A binder for this site on dihydrodipicolinate synthetase faces a mixed chemical problem. Hydrophobic side chains from strands and helices lie beside backbone groups that need hydrogen-bond partners, and the surrounding surface carries charges. Covering the site means burying nonpolar atoms without stranding polar ones.

Target sequence: MFPMSTAHKDVSENGGSDRPRRPLKPGTENLDIQTISKHAMWLAQAGVTGLAVHGSNGEAVHLSNEERIAAIETTRKALDSSGFPNMPLIVGCSAQSTRETIKLCHQAYAAGADYALVLAASYYKALLLSDSILQFFRDVADASPLPIVIYNYPAAVSGLDLDSDTIIALSKHPNIVGCKFTCGNTGKLTRVAAAQDSKASVPAPFLCLGGSGDFTIQTLISGGSGIIGGIANIAPKTCVRVMDLYYQGKLKEARSAQEILARGDWAAIQGGVVGIKSAMESHLGYGGFARKPLPRPTDAMAAAYTKEFSELVEYERSL

The starting minibinder has 63 residues, with a short N-terminal strand followed by a loop and two helices.

Starting sequence: MLIAYDENFYKALLANIERKFKKRAKDSDDSDADLTKKRYEEQLREVYEKLEKFLEERKKLEE

Computed backbone of the complex, before any changes:
Amino acid sequence: MFPMSTAHKDVSENGGSDRPRRPLKPGTENLDIQTISKHAMWLAQAGVTGLAVHGSNGEAVHLSNEERIAAIETTRKALDSSGFPNMPLIVGCSAQSTRETIKLCHQAYAAGADYALVLAASYYKALLLSDSILQFFRDVADASPLPIVIYNYPAAVSGLDLDSDTIIALSKHPNIVGCKFTCGNTGKLTRVAAAQDSKASVPAPFLCLGGSGDFTIQTLISGGSGIIGGIANIAPKTCVRVMDLYYQGKLKEARSAQEILARGDWAAIQGGVVGIKSAMESHLGYGGFARKPLPRPTDAMAAAYTKEFSELVEYERSL
Amino acid sequence: MLIAYDENFYKALLANIERKFKKRAKDSDDSDADLTKKRYEEQLREVYEKLEKFLEERKKLEE
């Protein structure tokens, strides 16, 4: 789930003839707590099985610690008060040192998170030794009050791509409970999932989760349990629908829904946070702009984003 | 957003609920302990019902 930055509310006041255009008021970039709550409830009611806050599309790197805490607390309160107290809240807790990562895990725990989603540290990637990444995750898992979900997303970590041997080794830690495979390598996901099935005494299941709606069926047939996908911010029912059709054995229908989801997710991949927020604003009525230095879309770009998601949104609305 | 509801997910969810209950029970007094236990038991019931439904649906498809 995206933390909702403040939308620029159009304040239109024109007291003169020929209606000179008002100068645009600078928008605040403050968190919109009411919209975060509304969106969380909307997603939960659409049938998602958990919410993710402070993922890569959530602009977590633009937020202060106080703002990160507020978004978590708001989401937790919205879930509790709207009848979803059991829904897992997965929170991004990534930093560039082991110490700060552990601190973020404690912060998220105190704010109401259920799981920590953790990227490898990468700013000093060239200096990290071959086993430094293994030790990083193990040290975080040892100290974290939250169970850890490994977040494997090479584009976000200077190209660092964990292989299946590494993820399998980490999966033996009792507080490392899954992996989000935003790398898209479902063969890697297959190998990790199969290694869990062969263990005679597994203390808890290790969840293999596709990192995008784009490859939902591919994840499921590979032995994954589902996805953590940002496209669900726009099309949560479609994401659920693909899962339902797959488990019902309606594979042709599942593929048709997957194709619609994949085209919409491609638009989200190309537009990133900027494009997704633009499309949410036009189709859902909220989302606003990403924080600077990310660009605001031009009118032409915003119209293009609106169009690129329209097939997916129309399908979503039919469900 | 997480969309997952296979057997492994439900087992993971049960483990998470138990961990949270143990933490809350350690931190609560007697009156809070009763409410914490009641909430815990309801949470478990909800997840077991979903798991049972999933397993029954899969069994029907495999036949």

Every structure and outcome here is a computational prediction, not a laboratory measurement. Each design is made from, and compared with, the best one so far, called the working design.

## Design 1: I3V/A4R/A12E

Relative to the starting design, I3V/A4R/A12E greatly weakens the predicted association. Originally, binder strand residue I3 rests against target V48, I227, C239, V240 and M243, while A4 touches target S225. In the first helix, A12 meets target L207. The variant has no reliable pose. Lost hydrophobic bulk or either new charge could be responsible, and none of the substitutions is kept.

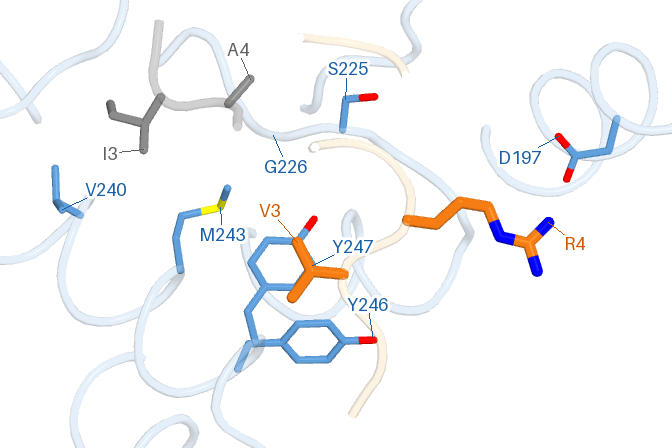
I3V and A4R laid onto the earlier pose near target S225, V240 and M243, with old side chains gray, new ones orange and target residues blue. In every panel, a dashed line is a polar contact in that particular model; the text goes by what most predictions agree on, which may be fewer bonds.

## Design 2: M1V/L13M/N16D

Engineered into the working design, M1V/L13M/N16D roughly preserves predicted binding. Binder V1 keeps methionine's backbone hydrogen bond to target G229 and its packing against L43, V48 and A232, but no longer reaches L51. In the first helix, M13 still meets target P88, and D16 adds a hydrogen bond to target Y115. Small gains and losses may cancel. The working design is unchanged.

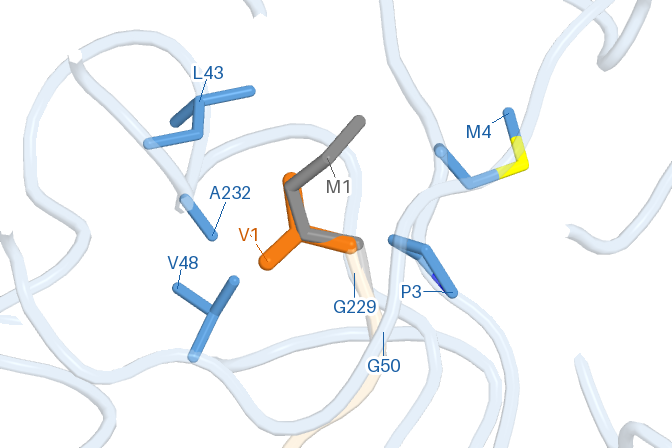
M1V among target L43, V48, G229 and A232.

## Design 3: M1Y

With M1Y, the binder is predicted to grip the target less well. The flexible methionine fits among target L43, V48, L51 and A232, whereas the tyrosine variant cannot be placed with confidence. A rigid ring bearing a hydroxyl probably suits this aliphatic pocket poorly. Methionine stays.

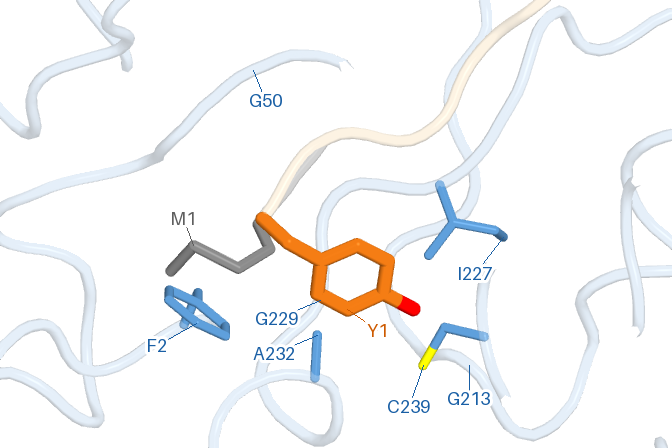
M1Y near target I227, G229 and A232.

## Design 4: I3V/A4R/F54A

The computed binding verdict on I3V/A4R/F54A is much worse. Besides altering the strand, it removes the second-helix ring that lies against target Y247, and no dependable pose emerges. Sharing I3V/A4R with design 1 casts suspicion on that pair, without separating its members or clearing F54A. All are discarded.

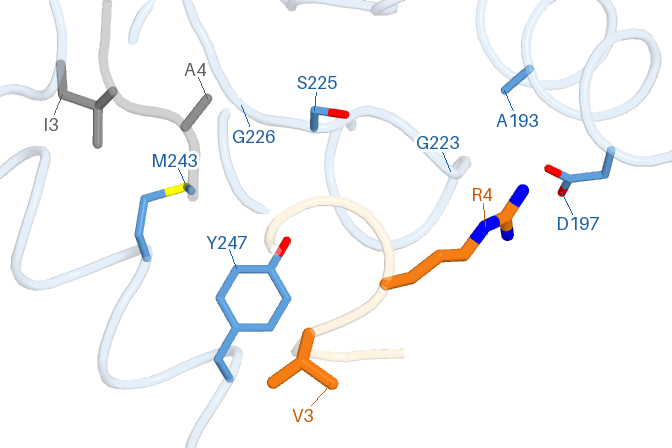
I3V and A4R laid onto the earlier pose beside target S225, M243 and Y247.

## Design 5: N16A/L61V

Relative to the working design, N16A/L61V sharply weakens the modelled association. Beforehand, binder N16 lies against target Y115, and L61, near the end of the second helix, touches target Q248. Alanine may leave Y115 poorly covered, but the pose is uncertain and this design alone cannot assign the loss. The pair is set aside.

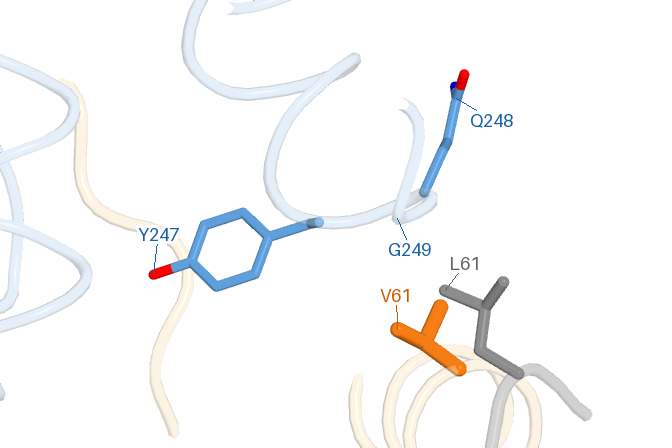
L61V beside target Y247, Q248 and G249.

## Design 6: K11Q/N16Y

Introducing K11Q/N16Y loosens predicted binding greatly. The original first-helix residues, K11 and N16, touch target P205 and Y115 respectively, and their replacements yield no trustworthy contacts. Tyrosine may be too bulky here, although losing the lysine could also matter. Neither is adopted.

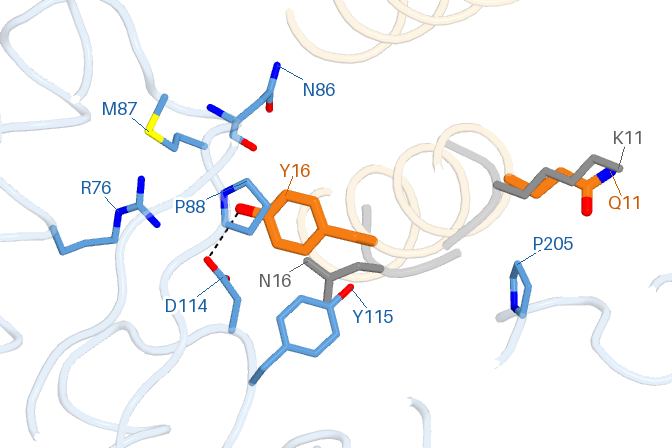
N16Y and K11Q with target P88, D114, Y115 and P205.

## Design 7: K23R/L61V

With K23R/L61V, the binder is expected to grip the target better. Both positions keep their partners: R23 in the first helix meets target Y109, and V61 meets target Q248. Elsewhere, binder N16 gains contact with target D114, and binder R19 and K20 gain hydrogen bonds to target Y115 and the P85 backbone, respectively. Binder M1 loses contact with target V48.

The first helix may be settling more favorably, though neither substitution is isolated. Since L61V is tolerated here, N16A becomes the likelier cause of the loss in design 5. This is the new working design.

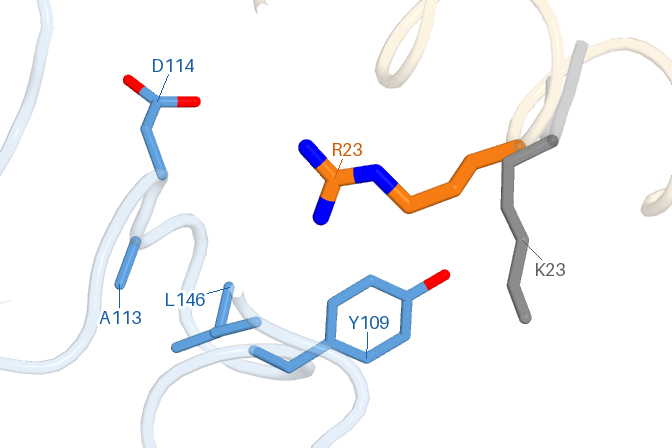
K23R near target Y109 and D114.

## Design 8: V61A

Predicted binding holds steady with V61A. Alanine still touches target Q248, suggesting that this peripheral contact needs little bulk. The working design retains valine.

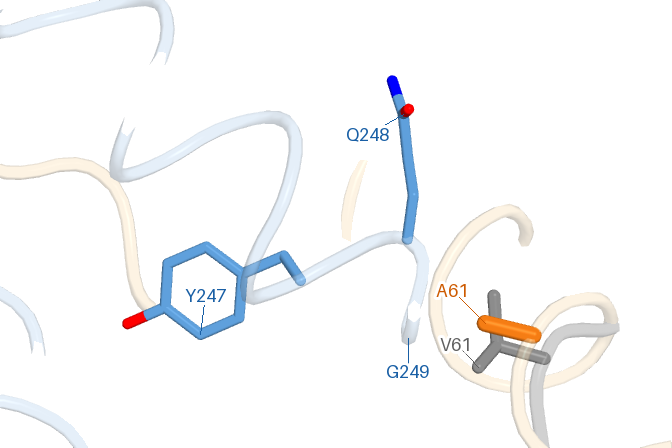
V61A beside target Y247 and Q248.

## Design 9: M1W/A12D

Compared with the working design, M1W/A12D greatly weakens the computed association. Binder M1 previously nestles among the target's own M1, L43, L51 and A232, with binder A12 against target L207. No convincing pose remains. An oversized ring would echo design 3, and a carboxylate beside leucine would echo design 1, so either may contribute. Both are dropped.

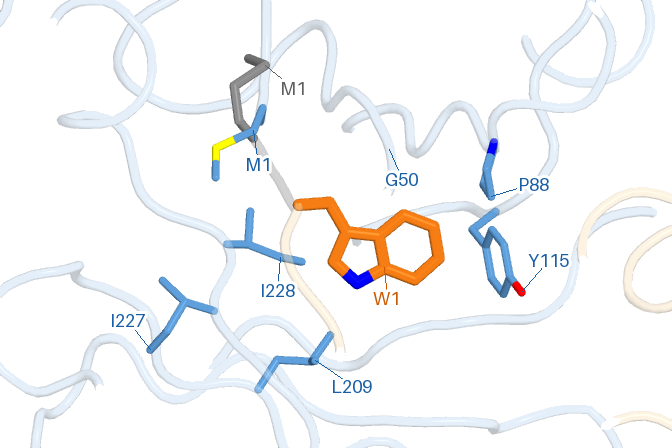
M1W near target G50, L209 and I228.

## Design 10: K20R

Engineered into the working design, K20R tightens predicted binding. Like lysine, this first-helix arginine forms a salt bridge with target D114 and a hydrogen bond to the P85 backbone, despite the nearby positive charge of target R76. Its broad guanidinium group may offer better bonding geometry, but no new contact explains the gain. K20R is carried forward.

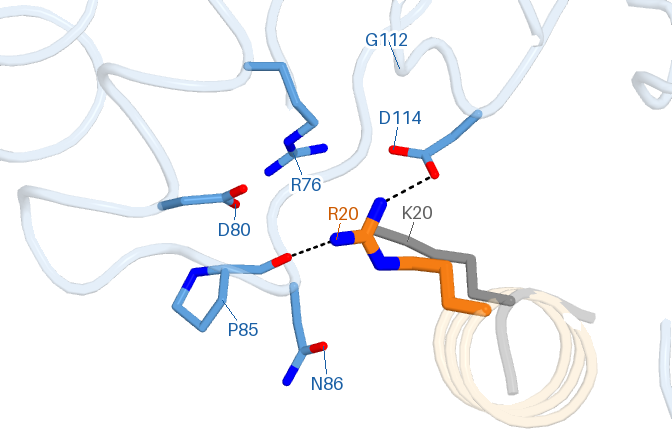
K20R among target R76, P85 and D114.

## Design 11: I3L/N16M/R58Q

With I3L/N16M/R58Q, the modelled grip is about the same. Binder L3 keeps the backbone pairing with target I227 but loses packing against V48 and I227. Binder M16 extends its reach to target N86 and P88, and Q58 in the second helix adds a hydrogen bond to the target Y247 backbone. A poorer strand fit may offset gains along the helices. The set is not kept.

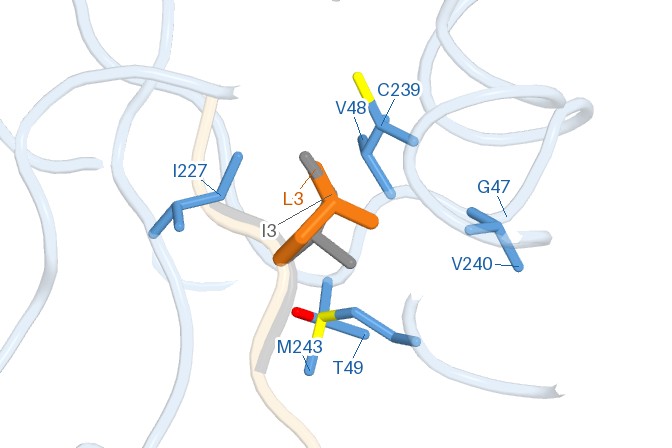
I3L among target V48, I227, V240 and M243.

## Design 12: L2A

For L2A, the predicted binding verdict is far worse. Binder L2 pairs its backbone with target T49 and G50 and buries its side chain against I90, L209 and I228. Alanine keeps none of this and only grazes target D244, while binder M1 also loses pocket contacts. The leucine side chain appears to hold the strand in place, and it stays.

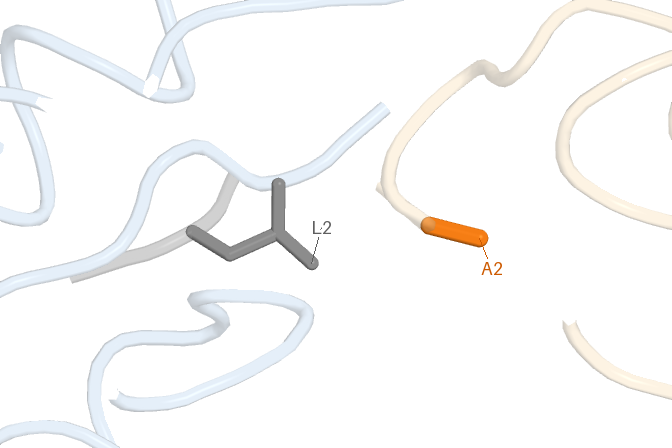
The L2A site, with the old binder laid onto the new pose.

## Design 13: L13S/R20P/R58E

Relative to the working design, L13S/R20P/R58E severely weakens the predicted association. Before the change, binder L13 covers target P88, R20 pairs with target D114, and R58 leans on target Y247. The new pose is unresolved. Proline removes the positive charge and may disrupt the helix, serine sacrifices hydrophobic surface, and glutamate reverses a charge. Any could contribute, and none is retained.

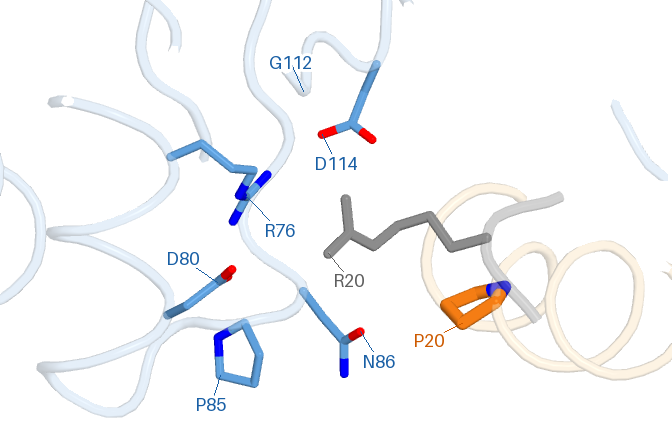
R20P laid onto the earlier pose near target R76, P85 and D114.

## Design 14: N16M/E57L/R58Q

Built into the working design, N16M/E57L/R58Q tightens computed binding. Binder M16 again adds target N86 and P88 to its contacts with D114 and Y115. In the second helix, L57 lies against target Y247, where glutamate had no lasting contact. Binder Q58 trades arginine's packing on that tyrosine for a hydrogen bond to its backbone.

Design 11 shares N16M/R58Q, so the difference may come from adding L57, retaining I3, or both. All three substitutions are carried forward.

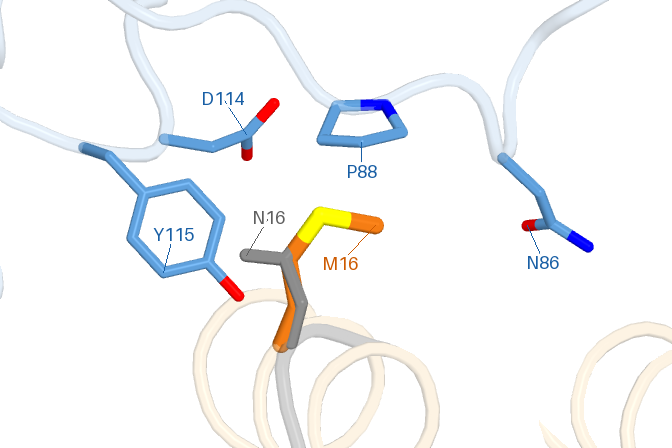
N16M among target N86, P88, D114 and Y115.

## Design 15: I3L/Y5K/Y10L

With I3L/Y5K/Y10L, the binder has a weaker predicted grip. Its loop residue Y5 lies against target M243, D244 and Y247 and hydrogen-bonds to the first two. Lysine instead touches target T49 and forms a salt bridge with D244. Binder L3 keeps isoleucine's contacts this time, and position 10 has no persistent partner either way. Losing Y5 is therefore the likeliest cause, though it is not isolated. The working design stands.

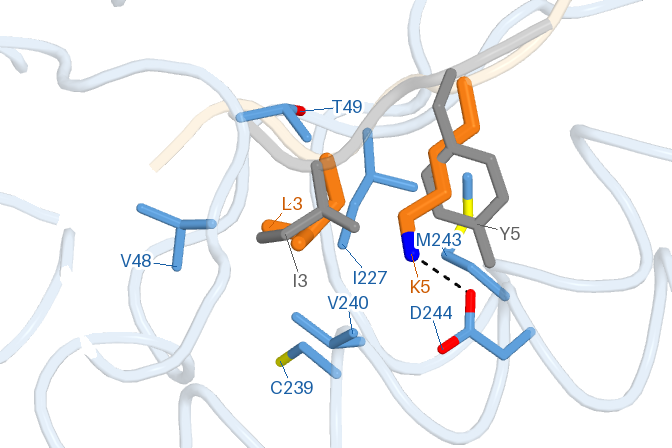
I3L and Y5K with target T49, I227, M243 and D244.

## Design 16: L57Y

The computed binding verdict on L57Y is worse. Leucine contacts target Y247, whereas tyrosine meets Q248 instead. The larger ring may be unable to occupy leucine's place, and the substitution is not adopted.

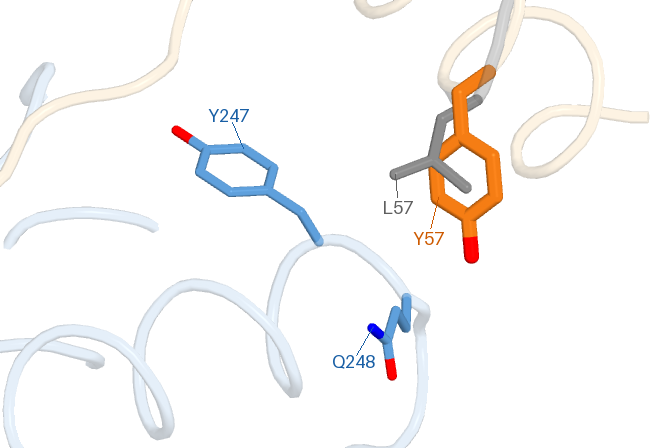
L57Y beside target Y247 and Q248.

## The final design

Design 14 is the best overall, with far better predicted binding than the start and a confidently modelled interface. It carries N16M/K20R/K23R/E57L/R58Q/L61V.

Final sequence: MLIAYDENFYKALLAMIERRFKRRAKDSDDSDADLTKKRYEEQLREVYEKLEKFLELQKKVEE

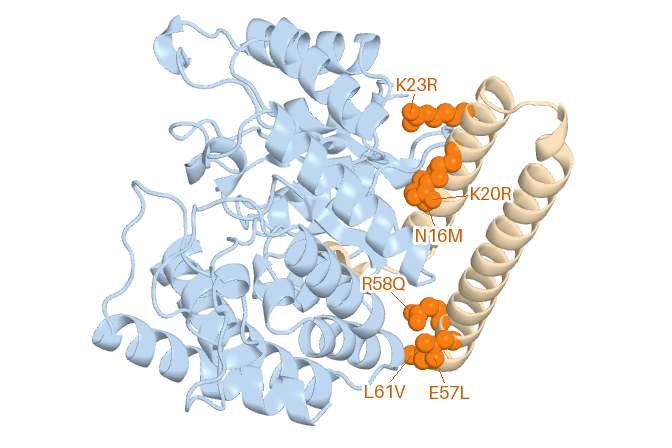
The whole final complex, with the target pale blue, the binder pale orange and side chains that differ from the start as orange spheres.

## What this target wants

The predictions favor a short binder strand that hydrogen-bonds to the target's backbone and buries aliphatic side chains. L2 is the clearest anchor. Position 1 suits methionine and position 3 isoleucine, with valine and leucine, respectively, tolerated in combinations. In the adjoining loop, Y5 supplies both packing and hydrogen bonds.

Along the first helix, the favored pattern is a flexible, hydrophobic M16 over target P88 and Y115, R20 pairing with target D114, and R23 against target Y109. The second helix surrounds target Y247 with nonpolar F54 and L57 and a hydrogen-bonding Q58, while position 61 accepts smaller side chains. Among the retained substitutions, only K20R shows a benefit on its own.

The predictions argue directly against alanine at binder position 2 and tyrosine at 1 or 57. Less certainly, because the evidence comes from combined substitutions, they disfavor tryptophan at 1, the I3V/A4R pair, lysine at 5, acidic residues at 12, alanine or tyrosine at 16, and proline at 20.